Biochemist: The target is a capsid stabilizing protein: MSNTKILGKNAEYTYKEGEVASGATVYPGMVVEETGTITDGAGEPTPLVQPVSSVEKIGENFRVALTPRSPPHANDADVPIEHEYDAGEHVQYATVYAGRVQNAILADGGVLASSSDANVSYDDALGTNDDGTLQITTAGGSVLCRAREGVDNSTGGGGAGGVDGARIDVEVTA

The starting design is an 81-residue minibinder: QTLVERVRKKARRNAHNGVFTPQLLLGDPENPADQALYEELEASPRVEILAETIEPATGGLRAAMKSASGRYRIVRIRYRV

Folding the sequences together gives this model.
């Protein structure tokens, strides 16, 4: 409930539904990509969706997984933004053209080549990691969004710091 | 692989009506390698630079970048397929 919001009030977006690609897991707030489609008989094509898999996502549309309206698994936690979509499940996501996105996921600095890429300040230019998380953009990379809060996830590694700093408020600029 | 070649590859999947308009970080304009990225874009006949800002490298970006000037350049380009 308090941790359910992904799209800001004035965000400009197109809502979509897809299917999580084989071998992938998607959390609400992950930046996702479409990798293909599935057509079952005469039905509408359904996008296959996975976490963005490349740091070099130049000009990729900002697509973000949304909190599911109903938990995809029984007995899930009371924190809806931690309810994952597993491979083969239907994922709800949005292509965001402009505006605020809340509860995006900052990369864990303990797994990055440079932990400072997860020590984010307000207004930092952010691009993709290779797992659906965001990190500070490097030269030659895409600027997908700008940070709208400071978050220091540089000391991750599954500790309290990583959990405390994992979510980040951002803005997609047109 | 050059920056323009990377942009071209992404344009094939992301262009709308033959046009692709990514926003790119080019780094420190006083760094020759980073300035070469800008010059590569400027020299390409398929690329138009639509907007350019040069901003102070502050916060986490300052820690992440090796920038002698303390600044970085961001551009928005138009690439025609």
């Amino acid at each position: 409930m308090s941790n359910t919001k992904i799209l800001g009030k004035n965000a400009e977006y197109t809502y979509k539904e897809g299917e999580v690609a084989s071998g992938a897991t998607v959390y609400p707030g992950m930046v996702v990509e479409e990798t293909g489609t599935i057509t079952d008989g005469a039905g509408e094509p359904t996008p296959l969706v996975q976490p963005v898999s490349s740091v070099e996502k130049i000009g990729e549309n900002f697509r973000v997984a949304l909190t599911p309206r109903s938990p995809p698994h029984a007995n899930d936690a009371d924190v809806p933004i931690e309810h994952e979509y597993d491979a083969g499940e239907h994922v709800q996501y949005a292509t965001v053209y402009a505006g605020r996105v809340q509860n995006a996921i900052l990369a864990d600095g303990g797994v990055l080549a440079s932990s400072s890429d997860a020590n984010v300040s307000y207004d930092d230019a952010l691009g993709t990691n290779d797992d659906g998380t965001l990190q500070i953009t490097t030269a030659g990379g895409s600027v997908l969004c700008r940070a709208r809060e400071g978050v220091d996830n540089s000391t991750g590694g599954g500790g309290a710091g990583g959990v405390d700093g994992a979510r980040i408020d951002v803005e997609v600029t047109a | 692989q050059t920056l323009v070649e990377r942009v071209r590859k992404k344009a094939r999947r992301n262009a709308h009506n033959g046009v692709f308009t990514p926003q790119l970080l080019l780094g420190d304009p006083e760094n020759p390698a980073d300035q070469a990225l800008y010059e590569e874009l400027e020299a390409s006949p398929r690329v138009e630079i639509l907007a350019e800002t040069i901003e102070p490298a502050t916060g986490g970006l300052r820690a992440a970048m090796k920038s002698a000037s303390g600044r970085y350049r961001i551009v928005r380009i138009r690439y025609r397929v």

How does it sit?

Structural biologist: Every structure and binding effect here is computed rather than measured. The binder's first helix and first strand meet the target loop at I58 and G59. That strand also pairs with the backbone of target G140, G141 and V143. Farther along, binder E55 forms a salt bridge with target R146, and the third helix reaches target D124 and I136.

Biochemist: The first step is L25P. How does it rank against the start?

Structural biologist: Far below it in predicted binding. Binder L25, in the first strand, rests against target T137, T138 and A139 and makes backbone hydrogen bonds with G140 and G141. The variant has no reliable bound position. Proline lacks an amide hydrogen and restricts the backbone, so it probably disrupts that pairing.

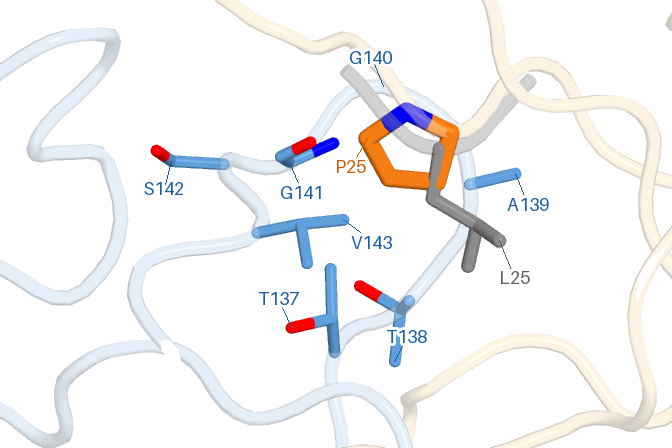
L25P is overlaid on the earlier pose near target T137 to V143, with the old side chain gray, the new one orange and target residues blue. These views use one predicted model apiece and draw its polar contacts as dashes; a bond that most other predictions lack is treated as absent in the text.

Biochemist: How does P22L+L24E+E55F change affinity?

Structural biologist: It is predicted to lower it sharply, and the binder's placement becomes uncertain. Binder P22 and L24 both lie against target I58. Putting a charge beside that hydrophobic residue could be costly, as could losing the salt bridge to target R146, but these effects can't be separated.

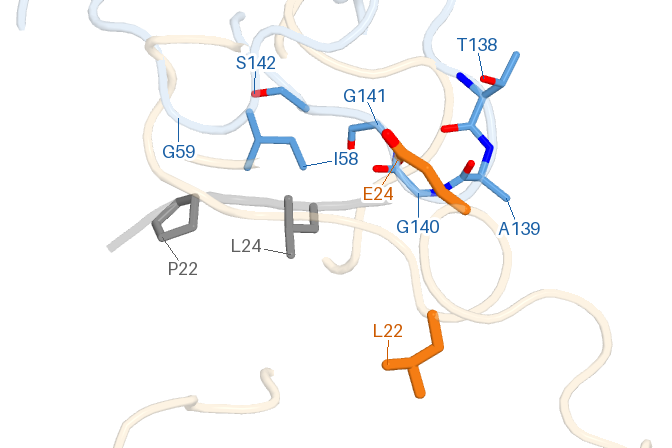
L24E and P22L are overlaid on the earlier pose near target I58, G59 and T138 to S142.

Biochemist: Would D34F hurt how the binder sticks?

Structural biologist: Yes, it's predicted to hurt, so the start remains the current lead. Binder D34, in the second helix, only grazes target A139, yet the phenylalanine variant can't be placed with confidence. So faint a contact doesn't explain the loss.

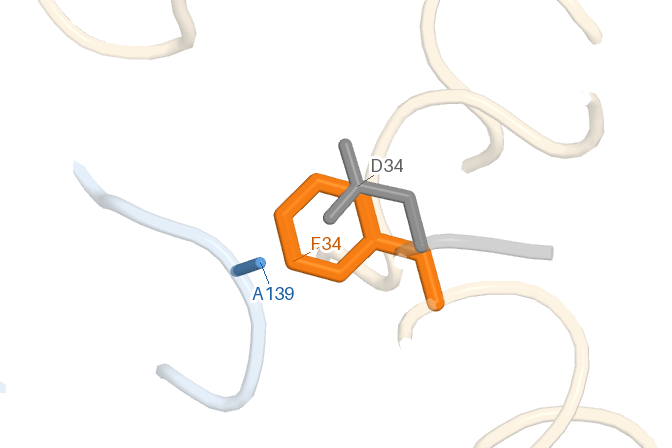
D34F is shown with target A139.

Biochemist: Where does K10N+P22I+L24V rank?

Structural biologist: Higher in predicted binding, and it becomes the current lead. In the first helix, binder K10 touches target I58 but sits near the similarly charged K57. Asparagine removes that charge and hydrogen-bonds to the I58 backbone. On the strand, binder I22 covers target I58 and G59, while binder V24 keeps the I58 contact. Binder N14 gains a bond to the target G59 backbone, although binder Q23 stops packing against target V143. The loop seems better matched, but no single mutation can take the credit.

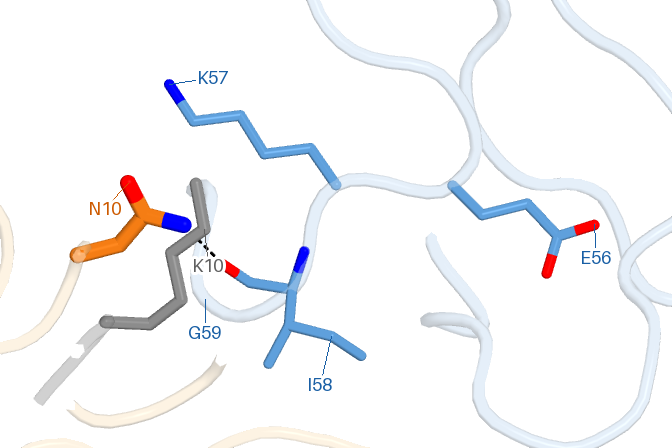
K10N is shown with target E56, K57, I58 and G59.

Biochemist: What does V24Q+E55D+G59S do to affinity?

Structural biologist: A large drop is predicted, with no dependable binding arrangement. Glutamine puts a polar group where binder V24 meets target I58, and aspartate shortens the side chain reaching target R146. Either could matter. The binder's own G59, in the third helix, only brushes target S121 and D124, though its replacement may contribute too.

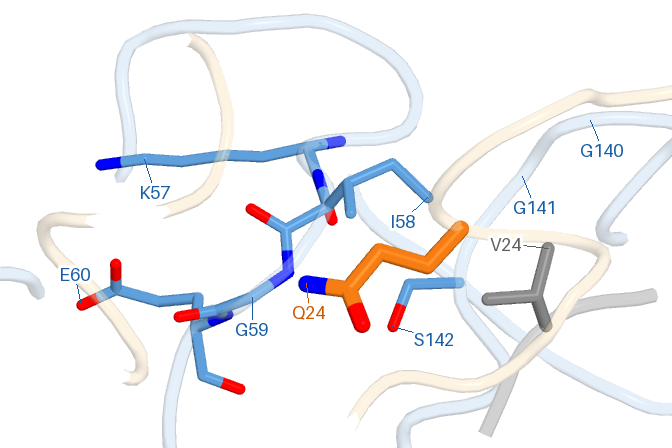
V24Q is overlaid on the earlier pose near target K57 to E60 and G140 to S142.

Biochemist: Would L61E+I74V hurt binding?

Structural biologist: No, it's expected to help, and both mutations carry forward. Binder L61, in the third helix, makes only marginal contact by now. Glutamate lies against target D124 and hydrogen-bonds to the A125 backbone, which may outweigh bringing two acids together. In the third strand, I74V loosens contact with target V143. Their separate contributions are unknown.

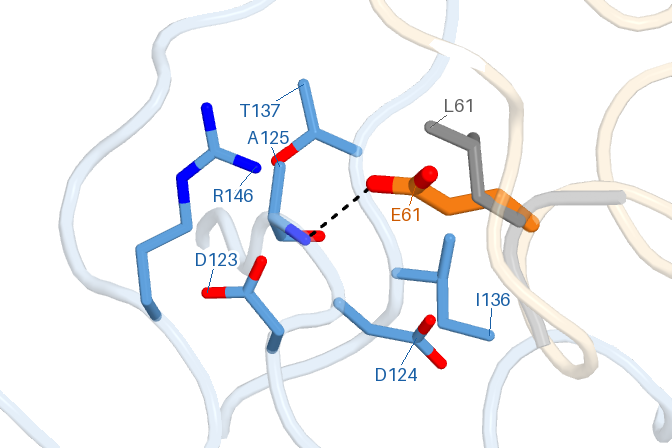
L61E is shown with target D123, D124, A125, I136, T137 and R146.

Biochemist: How should F20L rank against the current lead?

Structural biologist: Above it in modelled binding, so it takes over. Both side chains sit against target G59 from the first strand. The gains appear at binder N14, which adds hydrogen bonds to target E60 and N61. The smaller leucine may let the helix settle more closely onto the loop.

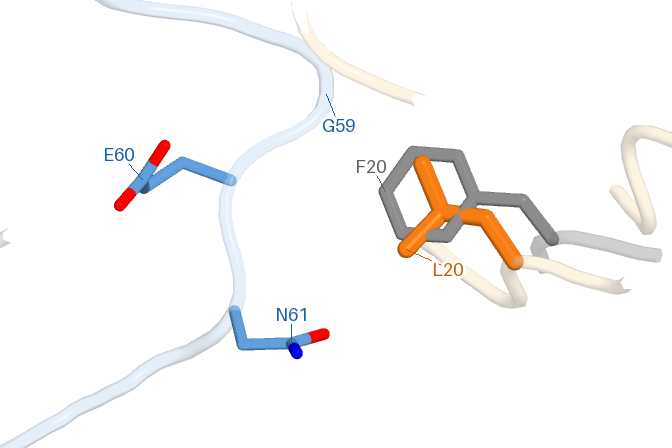
F20L is shown with target G59, E60 and N61.

Biochemist: How does G60I change affinity?

Structural biologist: Predicted affinity is about the same, so glycine stays. Binder G60, in the third helix, bonds through its backbone to target S121. Isoleucine trades that for packing against target D117, A118 and I136. Elsewhere, binder Y72 gains a bond to target R146, while binder E55 nears the like charge of target D123. Gains and costs plausibly cancel.

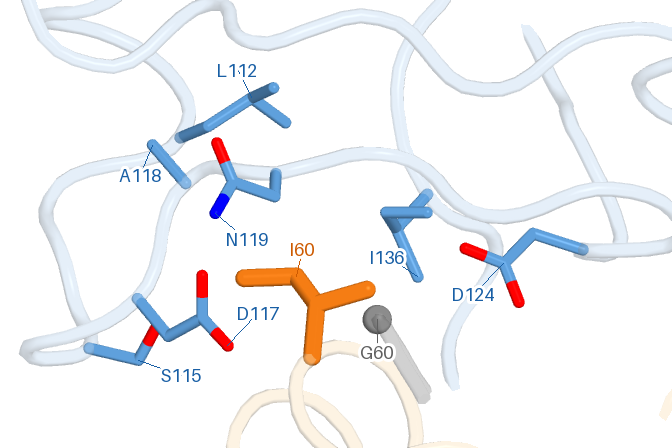
G60I is shown with target residues including D117, A118, N119 and I136.

Biochemist: Would N14L weaken the binder's hold?

Structural biologist: Yes, it's predicted to. From the first helix, binder N14 hydrogen-bonds with target G59, E60, N61 and R63. Leucine still touches G59 and E60, but its side chain can't make those bonds, which probably explains the loss. Binder R13 also ends up near the positive target R63.

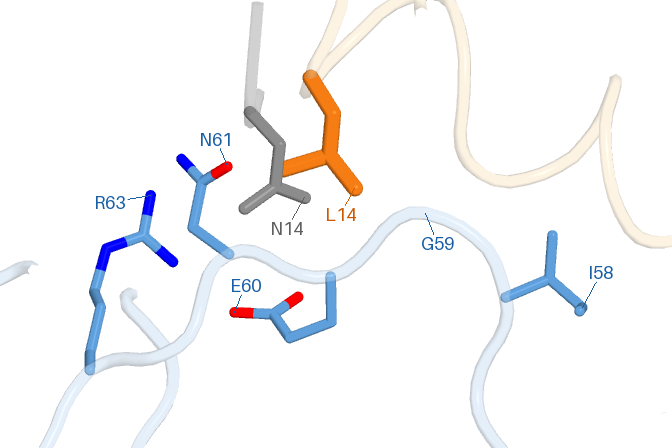
N14L is shown with target I58 to N61 and R63.

Biochemist: Where does A11Q stand against the current lead?

Structural biologist: Below it in predicted binding. Binder A11, in the first helix, just reaches target G59, and glutamine finds no lasting contact. Binder L3 gains packing on target I58, so the contacts leave the decline unexplained.

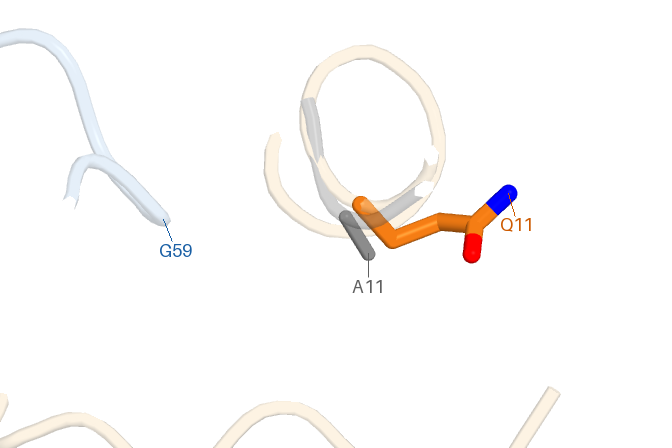
A11Q is shown with target G59.

Biochemist: What happens to affinity with Q23E?

Structural biologist: It is expected to fall. Binder Q23 pairs with the target V143 backbone and bonds to both the side chain and backbone of target T173. Glutamate keeps the pairing and packs against V143, but loses the T173 backbone bond. Unlike glutamine's amide, a carboxylate can't donate a hydrogen bond to a carbonyl, which may be the reason.

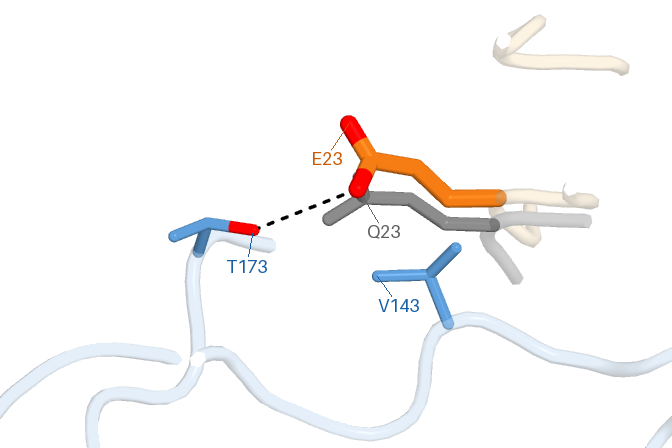
Q23E is shown with target V143 and T173.

Biochemist: Would V74W hurt binding?

Structural biologist: Yes, the predicted loss is large. Binder V74 skims target V143 and R146, and tryptophan only skims R146. Its bulk may disturb the binder's own packing, but the target contacts don't settle the cause.

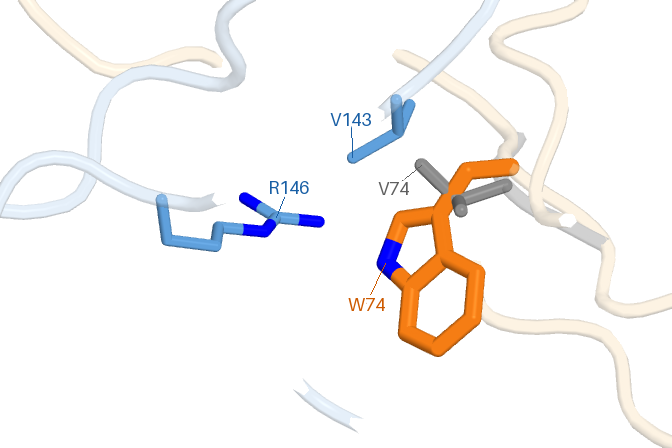
V74W is shown with target V143 and R146.

Biochemist: How does N10M rank?

Structural biologist: Far below the current lead in computed binding. Methionine lies along target K57, I58 and G59 but gives up asparagine's bond to the I58 backbone. Binder R6 and N14 also lose some loop contacts. A precise hydrogen bond seems worth more here than extra hydrophobic surface.

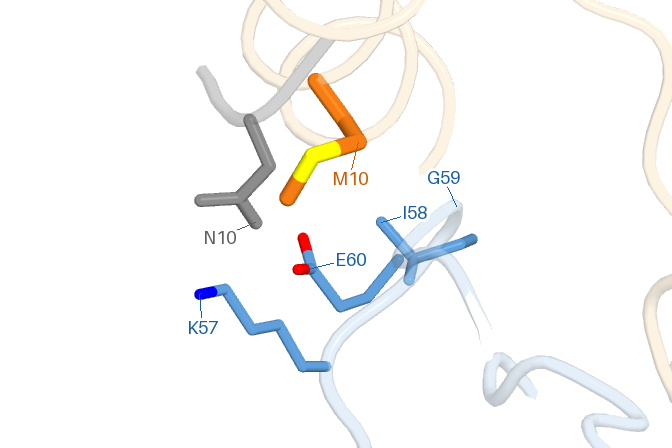
N10M is shown with target K57 to E60.

Biochemist: How does R6Q+A11K+Y72K affect affinity?

Structural biologist: It's predicted to lower it. Binder R6, in the first helix, bonds to the backbones of target E56 and G140, whereas glutamine keeps only the packing on target I58. Binder K11 finds no stable partner. In the third strand, binder Y72 has no consistent contact, and lysine there brings positive charge near target R146. Any of these could contribute.

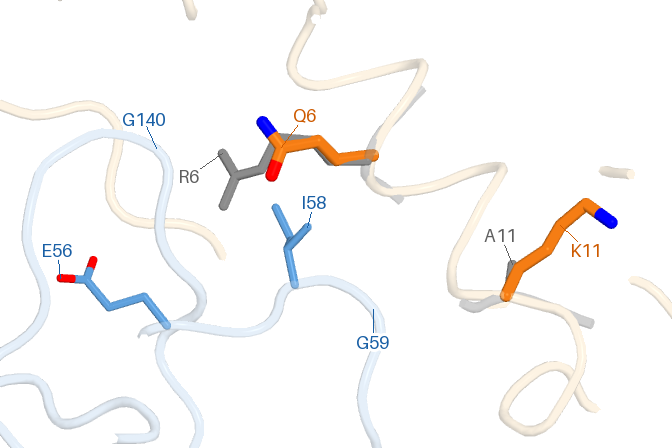
R6Q and A11K are shown with target E56, I58, G59 and G140.

Biochemist: Would E55D+G60R+A64V hurt how it sticks?

Structural biologist: Yes, this step is expected to hurt. In the third helix, binder R60 exchanges glycine's bond to target S121 for a salt bridge with target D117 and a bond to the N119 backbone. Binder V64 meets target I136 and T138, where alanine only grazes S116. But binder D55 loses the salt bridge to target R146, a possible cause that this combination doesn't isolate.

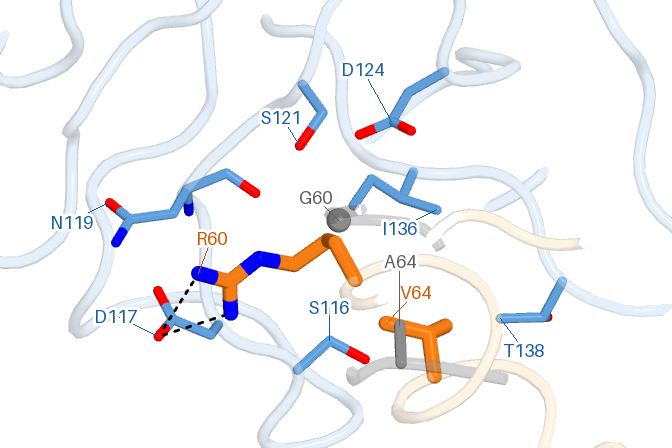
G60R and A64V are shown with target residues including D117, N119, I136 and T138.

Biochemist: Which design comes out best overall?

Structural biologist: The one carrying K10N+F20L+P22I+L24V+L61E+I74V. Its predicted binding is far better than the start's, and its interface is modelled with confidence.

Its sequence is: QTLVERVRKNARRNAHNGVLTIQVLLGDPENPADQALYEELEASPRVEILAETIEPATGGERAAMKSASGRYRVVRIRYRV

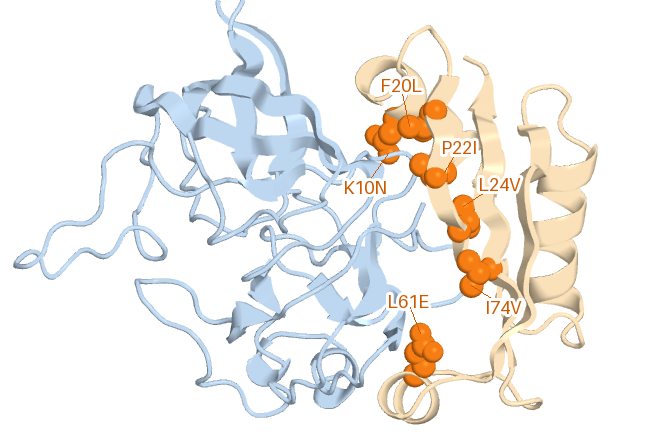
The final complex shows the target in pale blue and the binder in pale orange, with side chains that differ from the start as orange spheres.

Biochemist: So what does this target want from a binder?

Structural biologist: The predictions favor holding the target's E56 to R63 stretch in two ways. Binder R6, N10 and N14 supply hydrogen bonds, many to backbone, while aliphatic V7, L20, I22 and V24 cover target I58 and G59. They also favor intact strand pairing through binder Q23 and L25, with an amide side chain at 23. Binder E55 seems to have the length to reach target R146, though it never changes alone. Small residues suit binder positions 11 and 74, position 60 tolerates glycine or isoleucine, and glutamate at 61 is favored together with V74.

On the binder, they argue against proline at 25, hydrophobic replacements at 10 or 14, an acid at 23, phenylalanine at 34 and tryptophan at 74. Polar residues at 24 also look risky, though only on evidence from combined mutations. Extra contacts from positions 60 and 64 bring no predicted gain in these steps, so touching more of the target is not enough by itself.